# A nanobody against a Clostridium celatum DUF2969 protein

The starting design was a 117-residue nanobody modelled against a DUF2969 domain-containing protein from Clostridium celatum. All structures and binding outcomes here were computed, and none has been measured.

Target: MAVTKTFETKALSIEVETDTDNDGNPIYSKKTIGKVKENADPEKIGAVVTVIEDVLDKDTRYFYLTEVSKLQQN

Starting nanobody: QVQLQESGGGLVQAGGSLRLSCKASGISEDIDFTTWYRQAPGKERELVALILKTGGGGTVDSVKGRFTISRDNVQNTVYLEMNNLKPEDTAVYYCNALDLADFEDYWGQGTQVTVSS

Here is the predicted structure of the unmutated complex.
Amino acid sequence: MAVTKTFETKALSIEVETDTDNDGNPIYSKKTIGKVKENADPEKIGAVVTVIEDVLDKDTRYFYLTEVSKLQQN
Amino acid sequence: QVQLQESGGGLVQAGGSLRLSCKASGISEDIDFTTWYRQAPGKERELVALILKTGGGGTVDSVKGRFTISRDNVQNTVYLEMNNLKPEDTAVYYCNALDLADFEDYWGQGTQVTVSS
């Protein structure tokens, strides 16, 4: 019953406005920017986010780090 | 190692257009996003435009509506189309490429854009 968790990927994503609902409210979609290392420096990630926010003219909301890991039974 | 080469600069009259190219070569790689900067004499280098490998990009407010950034993934080339050019757009334009995996960025040598009044 032992389970091993093995890191596979970590991705940086941003929510960007892609549509509006019937009431005119924005609908956001998650867009992957790229992959980072498991131990990527949060300050370097923050610097990248700042540049993207400053230039990317679409309404943006949250940035995400999404980690995917394999689970294996031993 | 990524190598970047800018091209397409030159002398143009105010109101004219130029298309800059930033071609990546040397190492086959996935650059996650490319940024254009410019530096006028006696001024600090300033951000102009950004394009993501996964699509989407933008320009800073001062060039909004006049500059357009695009990407050709087959050619590994990013373009900056500059329309309705003004003398204040005169600068050396640099492209920067970033690989998020190791946060390594790479710079081209720059291309001069001169807009005469």

Numbering runs sequentially along each chain, not by an antibody scheme. Substitutions always belong to the nanobody.

The design lay across a hydrophobic helical face and a neighbouring strand. Its framework L47, CDR1 F33 and CDR2 L50 together covered target V48, V51, I52 and V55. In CDR3, L100 reached target I33, G34 and V48, while F103 rested against target A40, K44, I45 and V48. At the edges, CDR2 T54 and G55 hydrogen-bonded to target T32 and K31 respectively, and framework K64 formed a salt bridge with target D57.

## CDR1 and its neighbouring loops

D32F+F33T+G58T+T59I scored far below the starting design. It replaced the CDR1 ring on target V48 with a small polar side chain and changed three lightly engaged positions in CDR1 and CDR2. No reliable pose emerged, so the cause remained open.

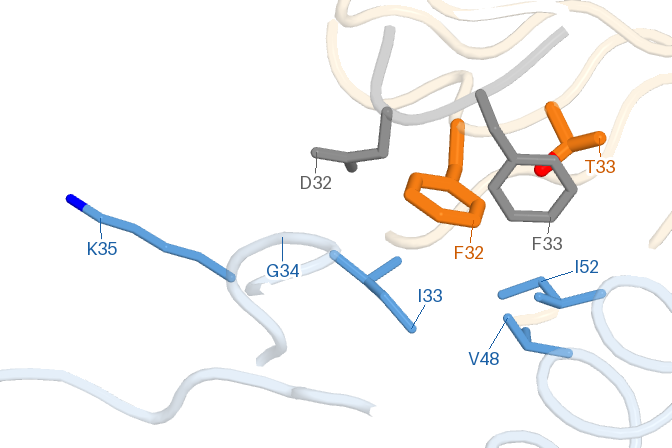
D32F and F33T near target I33, G34, K35, V48 and I52, with old side chains gray, new ones orange and target residues blue. Here and below, any dashes link polar atoms that lie close in one sampled model; a bond that most other predictions lack is treated as absent in the text.

D32N alone was predicted to weaken binding. The aspartate had grazed target I33, G34 and K35, and the neutral amide settled against I33. However, the nanobody's T54 lost its hydrogen bond to the target T32 backbone, which may have outweighed that packing.

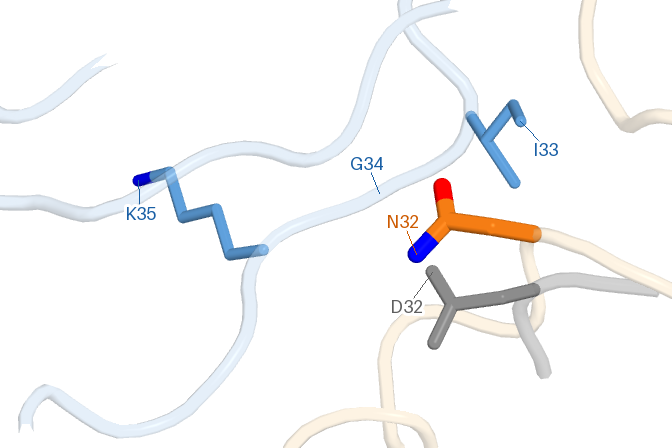
D32N beside target I33, G34 and K35.

## CDR3 and the target's strand and loop

F33Y+A101F+D102Y+F103L outperformed the start in silico and became the running best. Where alanine had made little contact, F101 lay along target K35, V36 and K37, with backbone hydrogen bonds to both lysines. Y102 also packed against target K37, plausibly because rings suit a lysine's hydrocarbon stem. Y33 added target I52, while the smaller L103 kept only target K44 and I45. The unchanged L98 and L100 gained packing too, and no single substitution could take the credit.

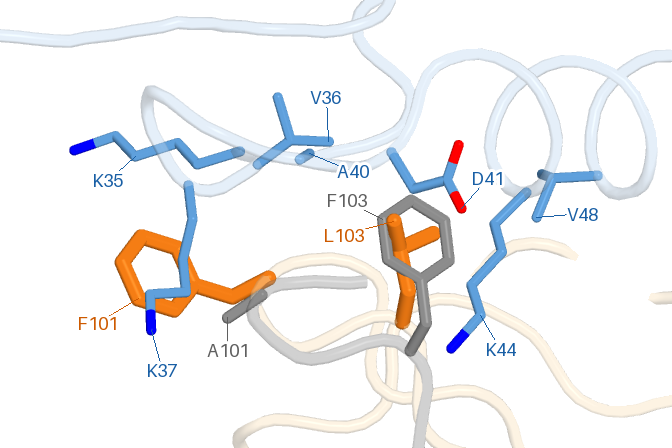
F103L and A101F with target K35, V36, K37, A40, D41, K44 and V48.

## CDR2 at the end of the helix

For G58S, the predicted effect was strongly negative. Like the glycine, the serine only brushed the helix end around target V55. Yet the nanobody's T54 and G55 lost their hydrogen bonds to target K31 and T32, and its D61 approached the like-charged target D57. The added side chain may have displaced this version of CDR2.

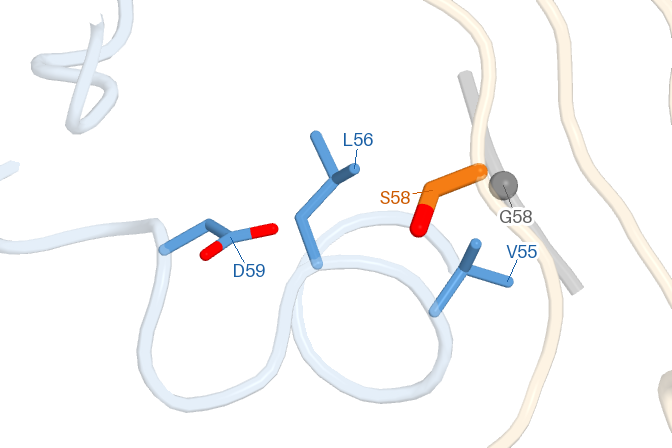
G58S near target V55, L56 and D59.

D32N+T54D+G57T+G58S scored level with the running best, which stayed in place. Here S58 hydrogen-bonded to the backbone of target V55 and D57, and N32 to that of target I33. D54 traded threonine's hydrogen bonds for a salt bridge with target K31, while T57 made no lasting contact. Serine at 58 evidently depended on its surroundings.

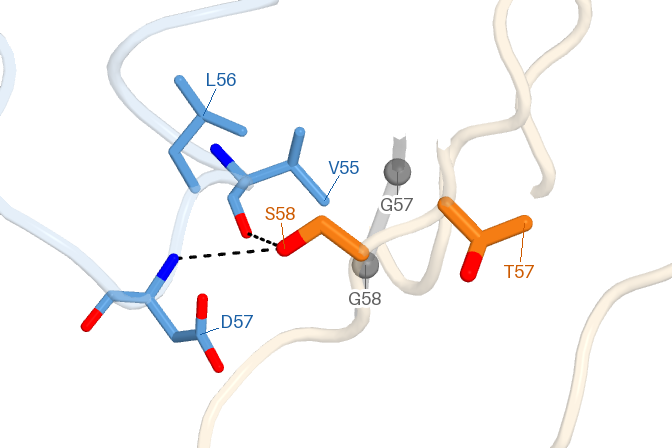
G58S and G57T beside target V55, L56 and D57.

T54Q+G57L+L103W left predicted binding about the same and was not kept. Q54 gave up the hydrogen bonds to target K31 and T32, but L57 paired backbones with target D57. In CDR3, the larger W103 extended its packing to target V48. Gains and losses may have cancelled.

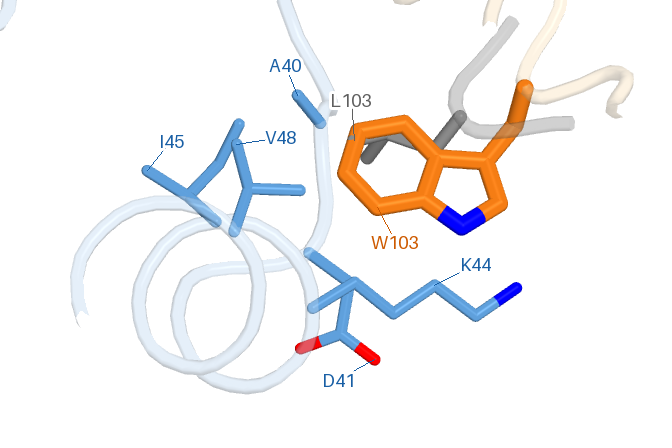
L103W with target A40, D41, K44, I45 and V48.

## The hydrophobic centre and the CDR2 rim

Y33W+G57P+L100I was predicted to bind far worse, and its placement was uncertain. L100 had nestled among target L12, I33, G34, V36 and V48, a site that isoleucine's earlier branch might fit poorly. A bulkier ring on the helix, or a proline restricting the CDR2 backbone, could equally have been responsible.

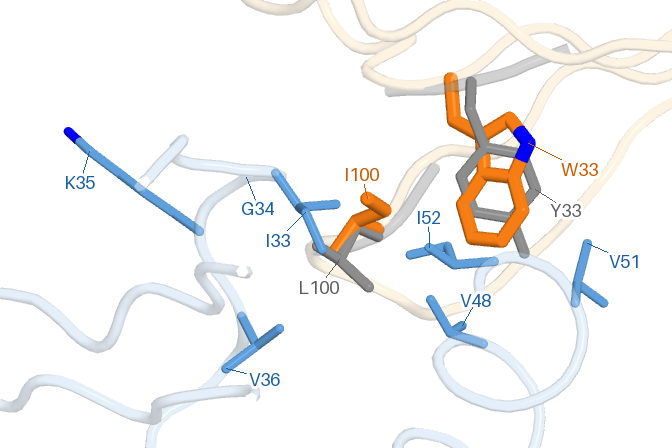
L100I and Y33W with target I33, G34, K35, V36, V48, V51 and I52.

S28V+D32N+G56D was predicted to strengthen binding and became the running best. Glycine 56 had scarcely met target K31, whereas D56 packed against it and formed salt bridges with target K31 and K58, a natural charge match. N32 hydrogen-bonded to the target I33 backbone, and CDR1 position 28 stayed out of steady contact. The nanobody's T54 exchanged its hydrogen bonds for packing. The new charge pairing was a plausible contributor, though never tested alone.

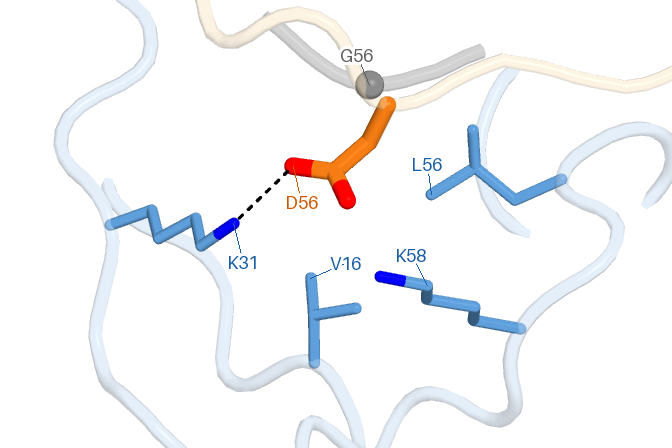
G56D among target V16, K31, L56 and K58.

L50R+T59I+F101L+L103K scored far below the running best, without a dependable pose. It put positive charges where leucines had covered target I52 and V55, and target K44 and I45. It also removed the ring along target K35 to K37. Burying charge, especially next to a lysine, was one likely cost.

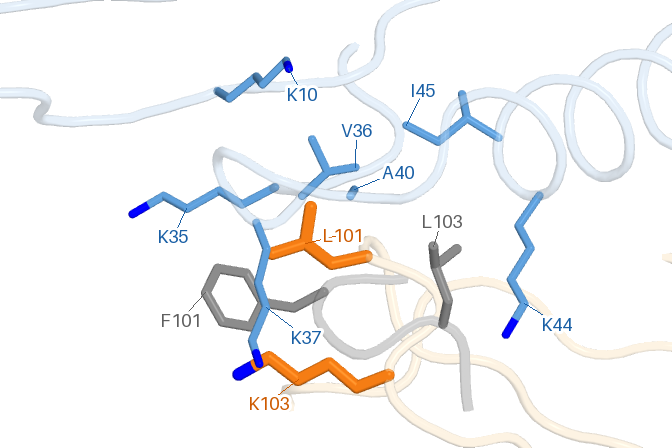
F101L and L103K, overlaid on the earlier design's pose, with target K10, K35, V36, K37, A40, K44 and I45.

## Aromatic side chains around the edges

T59L+F101E+Y102W underperformed in silico. E101 made backbone hydrogen bonds and gained a salt bridge with target K35, but no longer packed on target K37. W102 still did, and L59 remained marginal. The nanobody's K64 also lost its salt bridge with target D57, so the new charge pair came at a price.

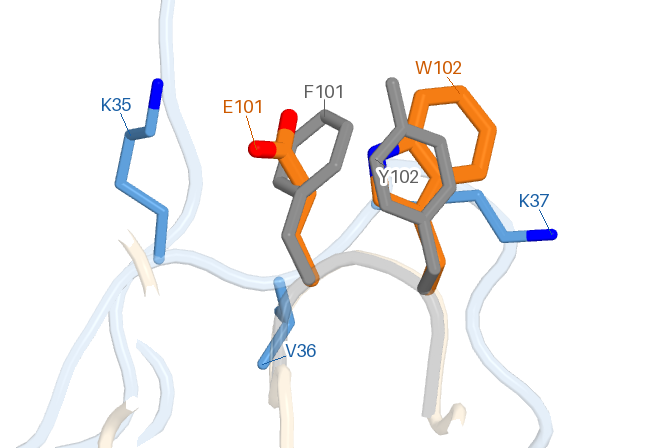
F101E and Y102W along target K35, V36 and K37.

L52F made no clear difference to predicted binding, so leucine stayed. The CDR2 leucine had touched target I52 and L56; the ring kept I52 and reached toward target K31 and I33 instead. Meanwhile the nanobody's T54 and D56 stopped packing on target K31, and D56 lost its bridge to target K58. The extra bulk seemed only to redistribute contacts.

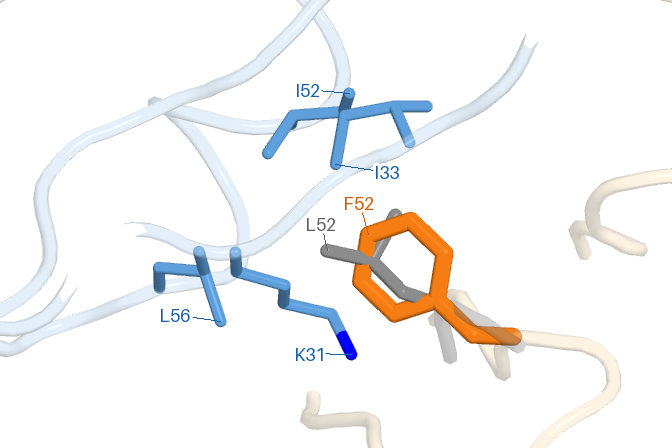
L52F among target K31, I33, I52 and L56.

## The CDR2 backbone beside target D57

L52T+T54A+D56N+G58I was predicted to weaken binding sharply. It shrank side chains that had packed on target I52, L56 and K31, removed the charge facing target K31 and K58, and added bulk at glycine 58. With no trustworthy pose, these effects could not be separated.

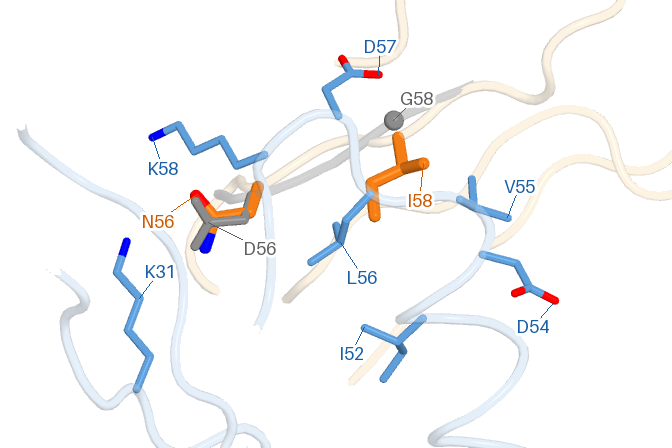
D56N and G58I, overlaid on the earlier design's pose, near target K31, I52, V55, L56, D57 and K58.

G57M scored above the running best and replaced it. The methionine kept glycine's backbone hydrogen bond with target D57 and added no clear side-chain contact. Elsewhere, the nanobody's T59 gained a hydrogen bond to target D57, L47 regained target V51, and F101 regained its backbone bond with target K37. A less flexible loop might explain this, but the local contacts alone did not.

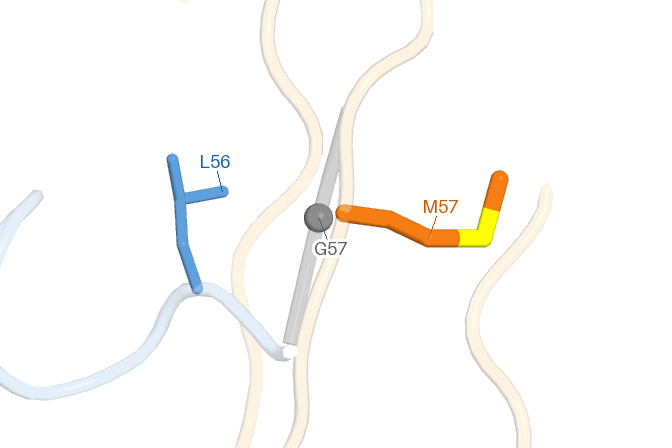
G57M near target L56.

With T59K, the predicted effect was negative. The lysine preserved threonine's backbone hydrogen bonds to target V55 and D57 and added a salt bridge with D57. But the nanobody's K64 lost its own bridge to that aspartate, suggesting competition for one partner. The L47 contact with target V51 and the F101 bond to target K37 also disappeared.

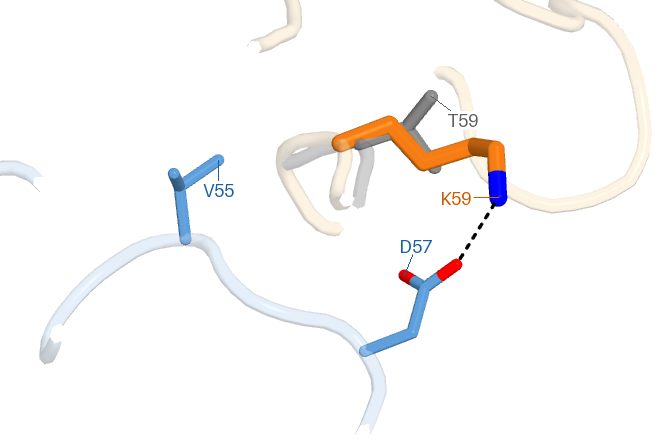
T59K beside target V55 and D57.

## CDR3 and the helical face

Y102F scored about even with the running best and was not carried forward. Either ring packed against target K37, so the hydroxyl appeared dispensable, although neighbouring F101 lost its backbone bond to that lysine.

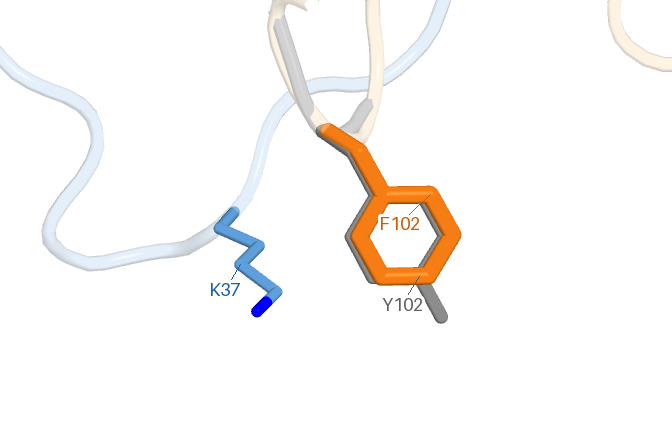
Y102F against target K37.

N32D+L50R+L98I+Y102W fell far below the running best in silico. R50 hydrogen-bonded to the target V51 backbone and packed there, but abandoned leucine's contacts with target I52 and V55. D32 lost the hydrogen bond to target I33, and I98 lost touch with target V48, while W102 stayed on target K37. Poorer coverage of the hydrophobic helix was a likely factor.

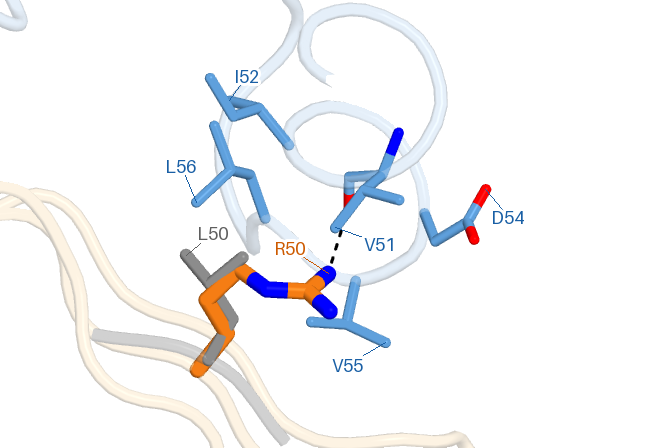
L50R with target V51, I52, D54, V55 and L56.

M57Y+G58R+L100Y+F101Q was predicted to bind much worse, and modelling gave no settled pose. Tyrosine may have been too large for the L100 site between the target's strand and helix, and glutamine removed the ring along target K35 to K37. The enlarged CDR2 residues near target D57 could also have interfered.

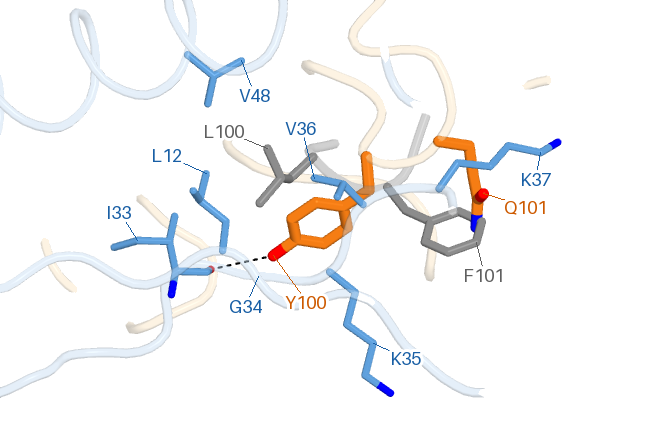
L100Y and F101Q with target L12, I33, G34, K35, V36, K37 and V48.

L50W+T59W+L100D+L103V also underperformed by a wide margin, with no credible placement. Aspartate brought charge to the largely hydrophobic site of L100, and valine shortened the side chain facing target K44. The tryptophans may have crowded the area around target V55, though no cause was isolated.

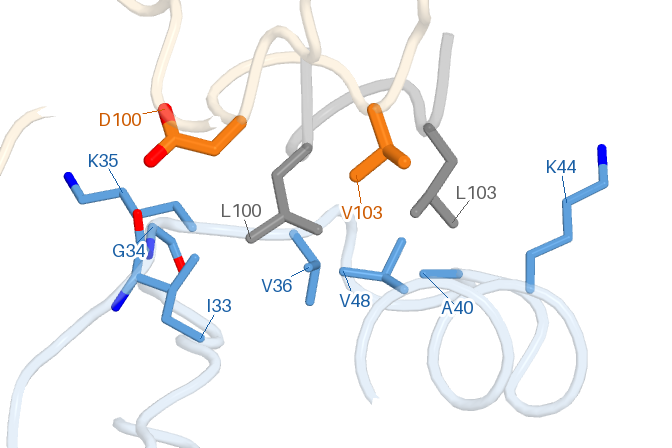
L103V and L100D, overlaid on the earlier design's pose, with target I33, G34, K35, V36, A40, K44 and V48.

## What this target wants

The best design overall carried S28V+D32N+F33Y+G56D+G57M+A101F+D102Y+F103L. It was predicted to bind far better than the start, with a confidently modelled interface.

Final nanobody: QVQLQESGGGLVQAGGSLRLSCKASGIVEDINYTTWYRQAPGKERELVALILKTGDMGTVDSVKGRFTISRDNVQNTVYLEMNNLKPEDTAVYYCNALDLFYLEDYWGQGTQVTVSS

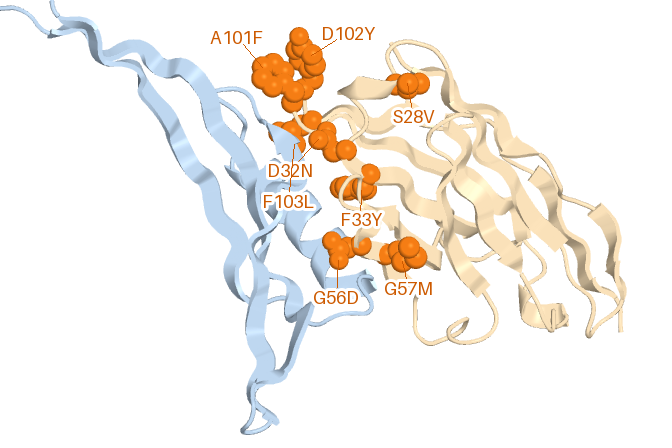
The final complex, with the target pale blue, the nanobody pale orange and side chains that differ from the start as orange spheres.

The predictions favored hydrophobic coverage of the target's helix, supplied by nanobody Y33, L47, L50, L52, L98 and L103, with L100 between helix and strand. They favored rings at nanobody positions 101 and 102 along target K35 to K37, with tyrosine and phenylalanine comparable at 102.

At the rim, the favored design paired its D56 with target K31 and its K64 with target D57. Nanobody M57 and T59 added backbone hydrogen bonds around target V55 and D57. N32 bonded to the target I33 backbone, but appeared in an improved design only alongside other substitutions.

The predictions argued against a lysine at nanobody position 59 competing with K64, and for caution about replacing glycine 58, where serine was tolerated only with accompanying changes. Every mutant that replaced L50 or L100 scored far lower, though always with other substitutions present. The safest reading is to keep those leucines and avoid charge or extra bulk in the hydrophobic centre.